The target is 2-amino-4-hydroxy-6-hydroxymethyldihydropteridine diphosphokinase from Synechococcales.

Target sequence: MDGPCRIDVGSSLADQPSSLAIALGANLGDPLATLIAVRPQLELLLRQFATSMACGGAAARWSPLFRTEPMGGPAGQPSYLNAVFLLEGCPPPLDVAIAAAAAQGLLTDLLALEQRFGRQRRERWGPRSLDLDLLWWGNLRLLTPELTLPHPRMLERSFVLVPLAALLCAGGQPPLRLSGREGWWE

Starting nanobody, numbered sequentially along its chain: QVQLQESGGGLVQAGGSLRLSCAASGSTSNIQHMGWYRQAPGKQRELVAAIGRGGSAHYANSVKGRFTISRDNAANTVYLQMNSLKPEDTAVYYCNVIILISPTVVDVYWGQGTQVTVSS

This is the structural model for those sequences.
């Protein structure tokens, strides 16, 4: 097993439909406290989602936390903390309309969770306490005004790609379920 | 089709510094990220730091403020400046690169490793 570790979202859309991924980011206030507090709430939300999709056996996996440094911007910008959450064993329904409605419902729930953590709405691009992005769900392909799956630029974004690679490709080792040991505190 | 060569490891006293480097060769035209993993005896391999083509740096929380990653895109070389070293940093350090194959596919490569030993 000496070749590269390949992350192939296209294959998971076609041939490996069992996972759903969410990117997390926080940089305002106390971002570590925010991510620690959101973790059990996101797990509960995704467990409820999995139950509604008849995927009660789905397994949650978390990347480590990573600090993302500002690139050449104004001095004093806070660092982001980033992670990726992966739910394995929950394929989308075969009926695309049902799958699309479920994905839209999940997006709504993720936005509600962001609101509970103090997302600022005064400016369209203003700072937020918590960002949650739905990246993909198995082989589901959607293009709606609210949601594009798979996320169109996820493999171009360092704050997604680095946690994702750490989760899936940690030197060829099997992926790990992480708890507070990897920079997460309970 | 990518080969990685690490250098710069060695023995150093606690509180000291080391600078690791890793040169990538072969099919290197689409390297998106370069970075470092480490593996201590009896522990799992962990990502330490990564840096993107545009210079965006990412760090594991465990190296908070002590390590700095940088890259030279023309030389396809990544560096890890390790300051304030602690015995807990003792590990084999592996270089890695992430190559974009297509908009939906990446490959992750890593090197053979270089030993860092922090005594005291």
């Amino acid at each position: 097993m000496d070749g590269p570790c390949r992350i192939d979202v296209g294959s998971s859309l076609a041939d490996q439909p069992s996972s759903l991924a969410i990117a997390l980011g926080a940089n305002l206030g106390d971002p570590l406290a925010t991510l620690i507090a959101v973790r059990p709430q996101l797990e509960l939300l995704l467990r409820q989602f999995a139950t509604s999709m008849a995927c009660g056996g789905a397994a949650a996996r978390w990347s480590p936390l990573f600090r993302t440094e500002p690139m050449g911007g104004p001095a004093g910008q806070p660092s982001y903390l980033n992670a990726v959450f992966l739910l394995e064993g929950c394929p989308p329904p075969l009926d695309v309309a049902i799958a699309a409605a479920a994905a839209q419902g999940l997006l709504t729930d993720l936005l509600a969770l962001e609101q509970r953590f103090g997302r600022q709405r005064r400016e369209r691009w203003g700072p937020r306490s918590l960002d949650l992005d739905l990246l993909w769900w198995g082989n589901l392909r959607l293009l709606t005004p609210e949601l594009t799956l798979p996320h169109p630029r996820m493999l171009e974004r360092s704050f997604v790609l680095v946690p994702l690679a750490a989760l899936l490709c940690a030197g060829g080792q099997p992926p790990l379920r992480l708890s507070g040991r990897e920079g997460w505190w309970e | 089709q990518v080969q990685l060569q690490e250098s710069g490891g060695g023995l150093v006293q606690a509180g000291g510094s080391l600078r690791l480097s890793c040169a990538a060769s072969g099919s290197t035209s689409n390297i998106q990220h370069m970075g470092w993993y480490r593996q201590a005896p009896g522990k799992q391999r962990e990502l330490v730091a990564a840096i993107g083509r545009g210079g965006s740096a990412h760090y594991a929380n465990s190296v908070k403020g002590r390590f700095t990653i940088s890259r030279d895109n023309a030389a396809n070389t990544v560096y890890l400046q390790m300051n304030s070293l602690k015995p807990e940093d003792t590990a084999v350090y592996y270089c890695n690169v992430i190559i974009l194959i297509s908009p939906t596919v990446v490959d992750v490569y890593w090197g053979q490793g270089t030993q860092v030993t922090v005594s005291s």

Every structure and effect described here is computed, and none has been confirmed by experiment.

We begin with Y109→W in the binder's CDR3, where the tyrosine rests against the target's P4. Predicted affinity rises. The tryptophan keeps that contact and also reaches the target's G3, probably because its larger ring system covers more of this loop. W109 is carried forward.

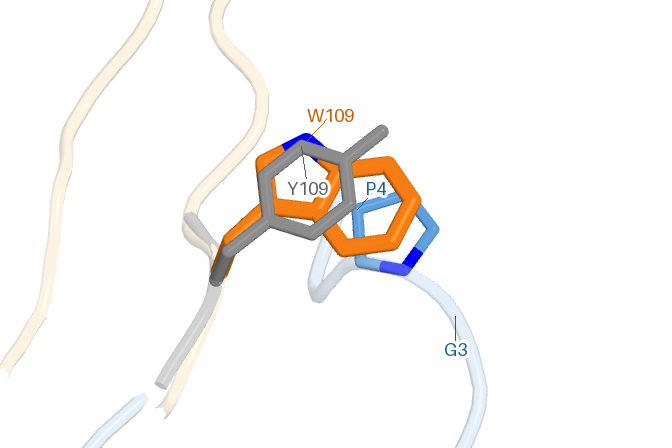
Y109→W beside target G3 and P4, with the old side chain in gray, the new one in orange and target residues in blue. The close-ups each come from a single predicted structure, whose polar contacts are dashed; a bond that most other predictions lack is treated as absent in the text.

Next door is V108→I. This valine makes a backbone hydrogen bond with the target's C5 and leans on its C169. The edit is expected to reduce affinity sharply. Isoleucine keeps the bond but meets target I7 and A165 instead, and the binder shifts, losing contacts that include the backbone bond from its Y59 to target R67. The extra methyl group may fit only if the whole nanobody moves.

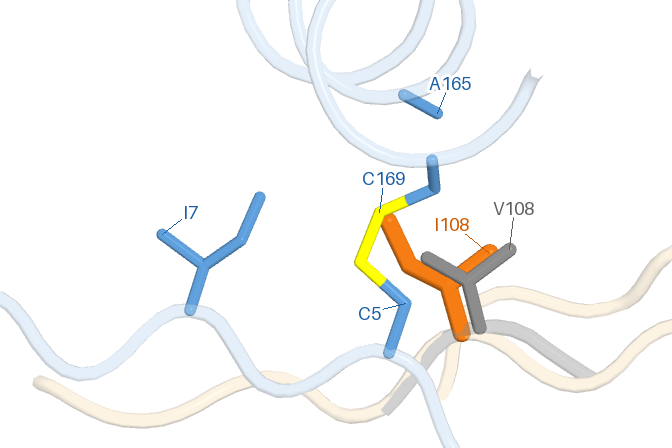
V108→I with target C5, I7, A165 and C169.

Now we pair G52→S, at a CDR2 glycine that grazes target S158, with W109→Y, at the tryptophan covering target G3 and P4. The variant comes out behind in the prediction. Serine adds no contact, and tyrosine gives up G3. Undoing the earlier gain is a plausible cause, though serine may contribute.

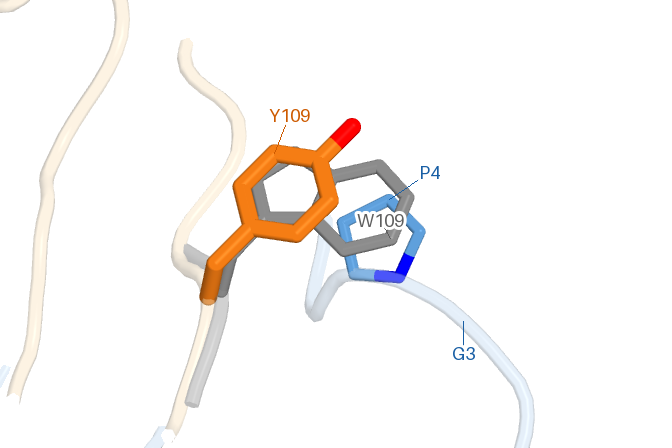
W109→Y beside target G3 and P4.

V108→Y puts an aromatic ring in place of the binder valine that contacts target C5 and C169. The predicted effect is strongly negative. The binder can no longer be placed with confidence, so we have no new contacts to read. Tyrosine may be too bulky for this spot.

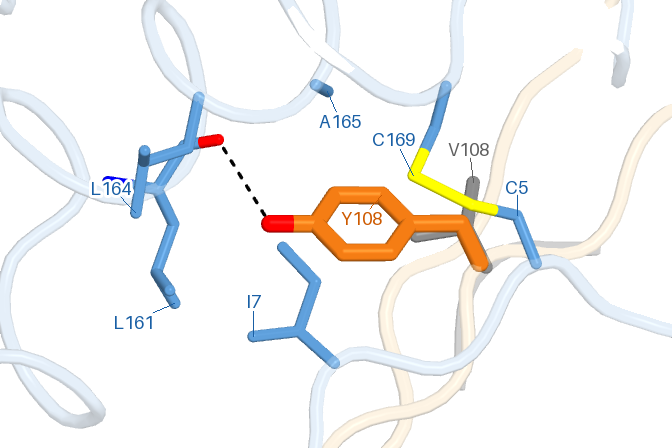
V108→Y among target C5, I7, L161, L164, A165 and C169.

Consider H33→N together with V106→F. The CDR1 histidine hydrogen-bonds to target S158 and touches L161 and V162. The CDR3 valine pairs its backbone with target I7 and sits among I7, L155 and L161. This combination is expected to enhance affinity, and both edits stay.

Asparagine keeps only the S158 bond, while phenylalanine retains the valine's contacts and extends to target L164 and A165. The binder's Q32 also gains a hydrogen bond to the backbone of target E156 and a contact with L161, and binder D107 settles against target R6. Better filling of a hydrophobic pocket is an attractive explanation, but this variant cannot separate the two edits.

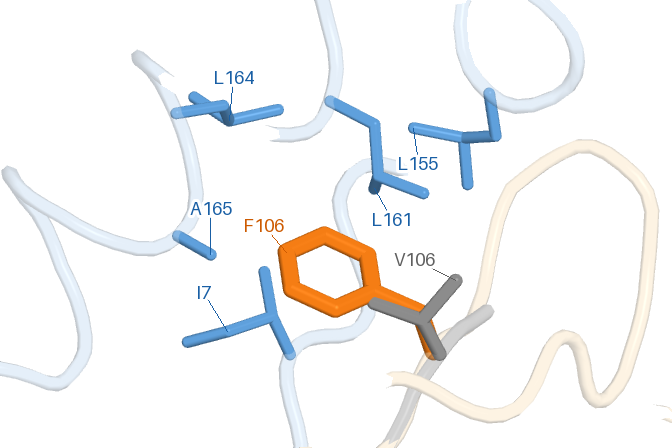
V106→F among target I7, L155, L161, L164 and A165.

At those same binder positions, N33→L replaces the hydrogen-bond partner of target S158, and F106→Y adds a hydroxyl to the ring in the hydrophobic pocket. Predicted affinity falls steeply, and no reliable binding arrangement emerges. Leucine's side chain cannot hydrogen-bond, and a hydroxyl is costly to bury, so either edit could be responsible.

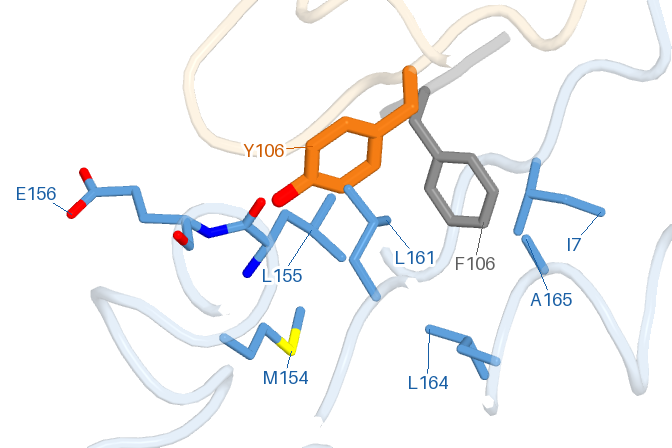
F106→Y, overlaid on the earlier design's pose, near target I7, L155, L161, L164 and A165.

The next variant combines G54→L, at a CDR2 glycine just within reach of target M71, with W109→V, at the ring lying over target G3 and P4. It is predicted to be damaging. Leucine makes no more of M71 than glycine does, and valine loses G3 and only skims P4. That fits a preference for a broad ring at 109, although the leucine's share is unknown.

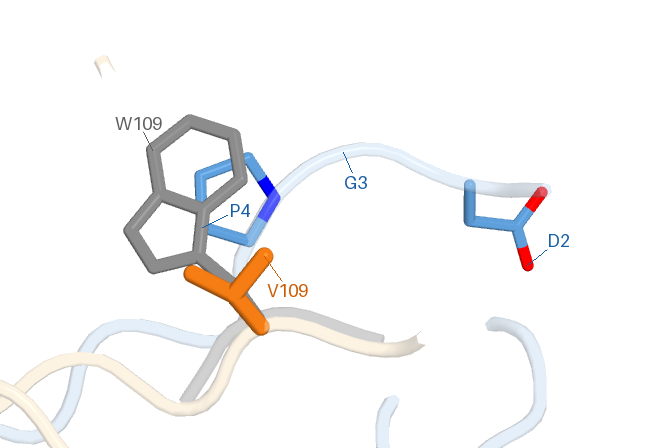
W109→V beside target D2, G3 and P4.

We turn to A57→K in CDR2 and L100→I in CDR3. The alanine shares a backbone hydrogen bond with target E69, and the leucine touches target L155. This pair comes out ahead in the prediction and joins the best design so far. Lysine keeps the backbone bond and lays its side chain against E69, while isoleucine still meets L155. A positive charge near glutamate may help, but no salt bridge appears, and neither edit is tested alone.

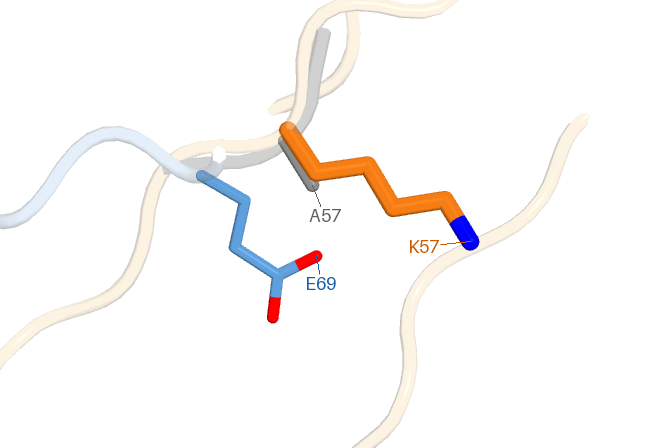
A57→K next to target E69.

With N33→D and F106→P, we again change the binder's bond to target S158 and its ring beside target I7 and the pocket leucines. The variant is predicted to be severely damaging, and its placement on the target is uncertain. Proline lacks both the aromatic ring and a backbone NH, so it could spoil pocket filling and pairing with I7 at once. Aspartate adds a charge that may also be unwelcome.

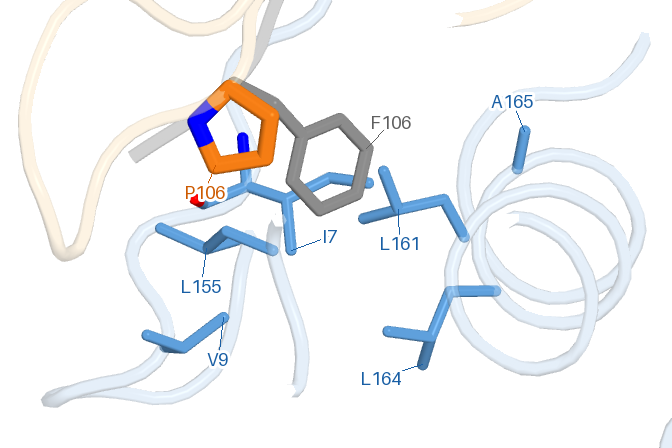
F106→P among target I7, V9, L155, L161, L164 and A165.

G52→R brings a long, charged side chain to the CDR2 glycine that lightly brushes target S158. The predicted effect is negative. Arginine lies against S158 and hydrogen-bonds to the backbone of target E156. However, binder Q32 loses its own bond there and its contact with target L161, and binder Y59 slips off target E69. The new interaction seems to displace more than it supplies.

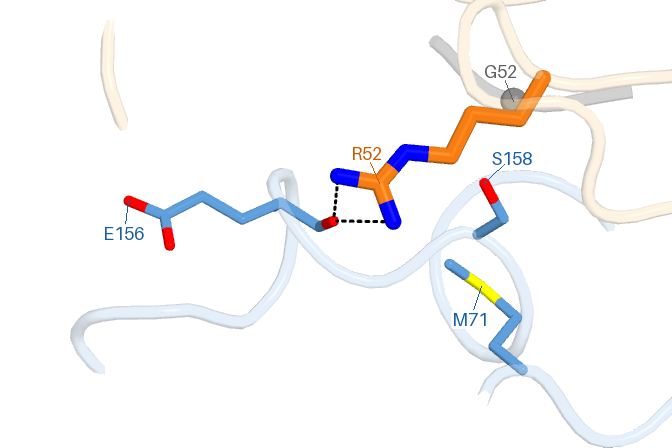
G52→R with target M71, E156 and S158.

Back in CDR3, V108→L and W109→Y alter the neighbors that contact target C5 and C169, and G3 and P4, respectively. Predicted affinity is essentially unchanged, so neither edit is kept. Leucine reproduces the valine's contacts, tyrosine loses G3, and binder T104 picks up target M154. Since tyrosine trails tryptophan when compared alone, something here may compensate. Notice also that leucine and isoleucine are the same size, so the earlier trouble at 108 probably involves shape.

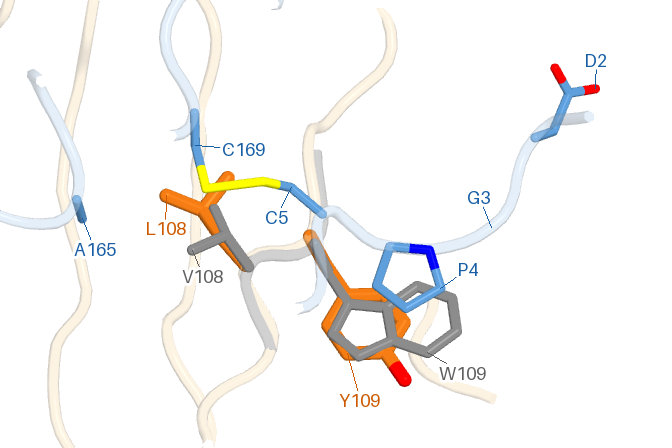
V108→L and W109→Y with target D2, G3, P4, C5, A165 and C169.

Here is F106→Y by itself, at the binder phenylalanine surrounded by target I7, L155, L161, L164 and A165. It comes out far behind in the prediction. Tyrosine keeps the backbone pairing with I7 and even adds a hydrogen bond to the backbone of L161, but it loses L164 and A165, while binder H58 loses target V162. The pocket apparently favors a nonpolar ring tip. This edit could account for much of the loss when it accompanies N33→L.

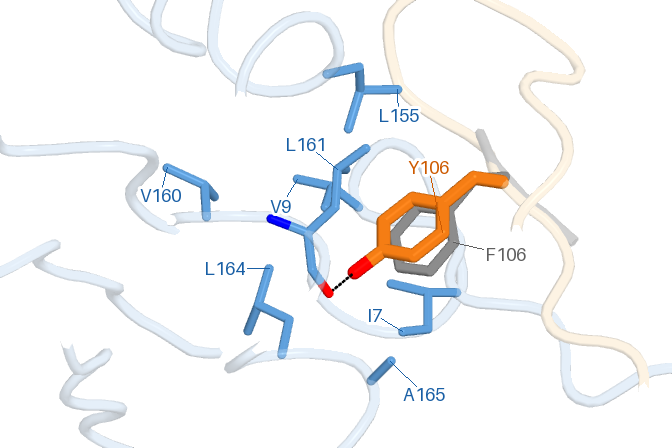
F106→Y among target I7, V9, L155, V160, L161, L164 and A165.

S56→N changes a CDR2 serine resting on target M71, while F106→V returns the binder's pocket residue to its starting identity. Together they are expected to reduce affinity. Asparagine still touches M71, but valine reaches only target I7 and L155. Binder H58 gains a hydrogen bond to target S158, whereas binder I100 and D107 lose their packing against target L155 and R6, respectively. An underfilled pocket is the likelier cause, though the edits are not separated.

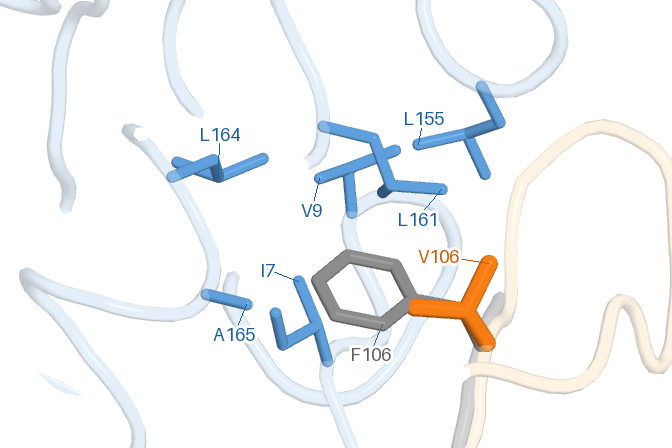
F106→V among target I7, V9, L155, L161, L164 and A165.

Next come Y59→W and I101→G. The CDR2 tyrosine pairs its backbone with target R67 and touches E69, and the CDR3 isoleucine has only a glancing contact with target R6. The pair is predicted to be tolerated, with no gain to carry forward. Tryptophan keeps the tyrosine's contacts and adds packing against R67, glycine makes no lasting contact, and binder S56 loses target M71. Small gains and losses may cancel.

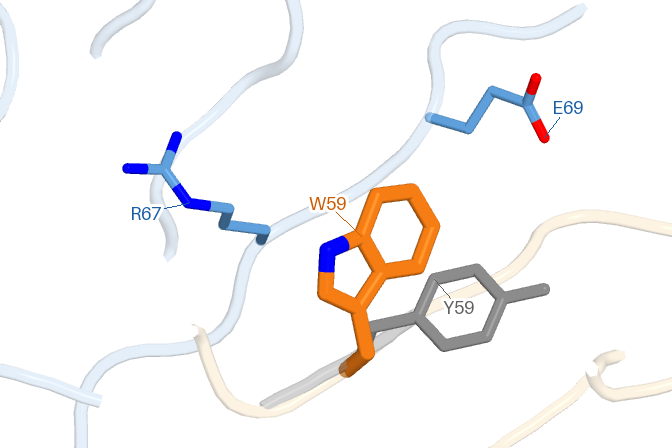
Y59→W beside target R67 and E69.

I98→N and V105→P both lie in CDR3, where the isoleucine contacts target L161 and A165 and the valine lies along target R6 and D8. Predicted affinity falls a long way. Asparagine has no stable partner, and proline keeps only R6. Binder Q32 and N33 lose their hydrogen bonds to the target, although N33 and H58 form other contacts with target S158. Lost hydrophobic packing, a strand strained by proline, or both could explain it.

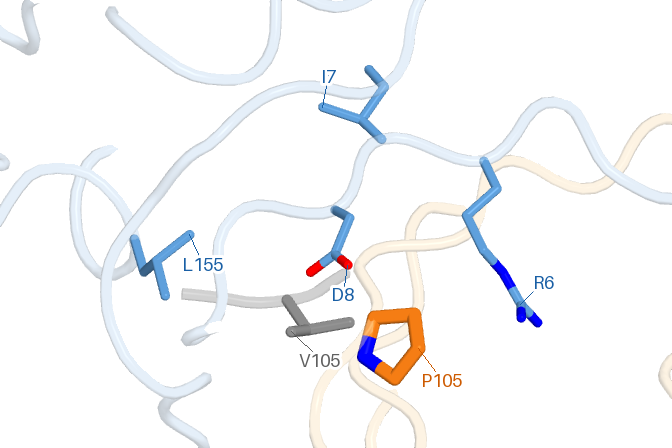
V105→P with target R6, I7, D8 and L155.

V108→A trims the binder valine that bonds to the backbone of target C5 and touches C169. The predicted effect is neutral, and valine stays. Alanine preserves both interactions, suggesting that this position needs its backbone pairing and a side chain that fits, with little reward for bulk.

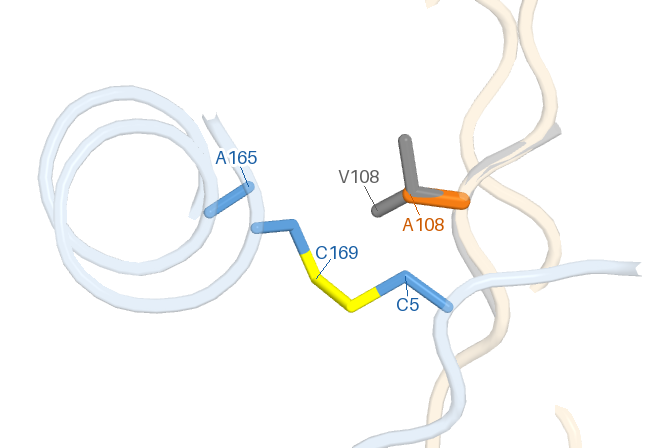
V108→A with target C5, A165 and C169.

Now F106→Y, at the binder's pocket-filling ring, comes with D107→N, at an aspartate that touches target P4 and forms a salt bridge with R6. The variant is expected to reduce affinity greatly. Tyrosine again loses target L164 and A165, and the uncharged asparagine keeps only P4. Binder H58 and T104 also let go of target V162 and P150, respectively. Because tyrosine alone brings a large predicted loss, we cannot tell what the salt bridge is worth.

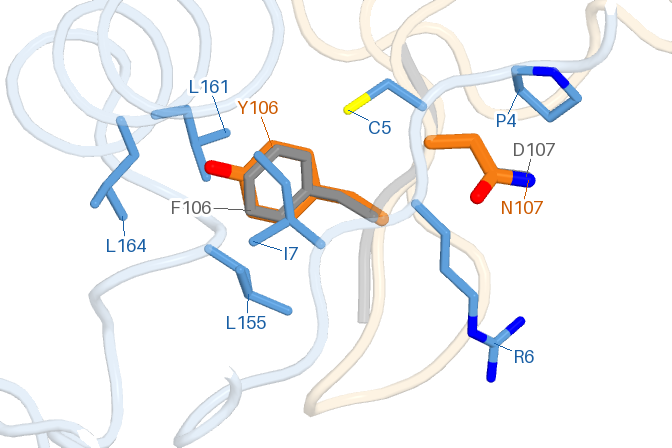
F106→Y and D107→N with target P4, C5, R6, I7, L155, L161 and L164.

G54→S adds a small polar side chain to the CDR2 glycine at the edge of target M71. Predicted affinity holds level, and the edit is not adopted. Serine hardly engages M71 either, and a new contact between binder N61 and target E186 brings no evident benefit. Position 54 seems peripheral.

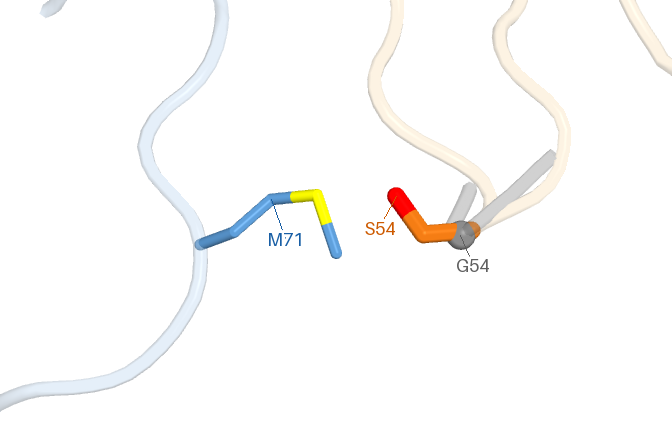
G54→S near target M71.

The best design overall is therefore the one carrying H33→N, A57→K, L100→I, V106→F and Y109→W. It comes out far ahead of the starting nanobody in the prediction, with a confidently modelled interface.

Final sequence: QVQLQESGGGLVQAGGSLRLSCAASGSTSNIQNMGWYRQAPGKQRELVAAIGRGGSKHYANSVKGRFTISRDNAANTVYLQMNSLKPEDTAVYYCNVIIIISPTVFDVWWGQGTQVTVSS

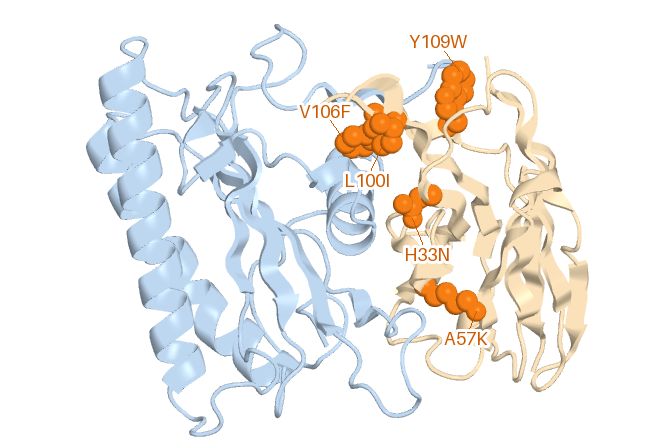
The final complex, with the target in pale blue, the binder in pale orange and the side chains that differ from the start as orange spheres.

So what does this target want from a binder? The predictions favor a CDR3 that runs along the target's N-terminal strand, with backbone hydrogen bonds from binder T104, F106 and V108 to target V9, I7 and C5. At binder position 106, they favor phenylalanine, whose nonpolar ring reaches past target L155 and L161 to L164 and A165. At 109, they favor tryptophan spread over target G3 and P4. Position 108 accepts valine or alanine, and apparently leucine. Around these, the binder keeps hydrophobic side chains at 98 and 100 and an aspartate at 107 facing target R6, though their individual worth is untested.

CDR2 supplies a second stretch of backbone pairing, from binder K57 and Y59 to target E69 and R67, with binder H58 between them bonding to target T68. Lysine at 57 is favored in company with isoleucine at 100, and either tyrosine or tryptophan seems acceptable at 59. In CDR1, the polar Q32 and N33 hydrogen-bond to the target at E156 and S158.

The predictions argue most clearly against tyrosine at binder position 106 and isoleucine or tyrosine at 108, and less strongly against arginine at 52. From paired edits, they also caution against proline at 105 or 106, a polar residue at 98, leucine or aspartate at 33, and shrinking 106 or 109 to valine. As tyrosine 106 and arginine 52 both suggest, a new hydrogen bond can be a poor trade when it costs contacts the binder already has.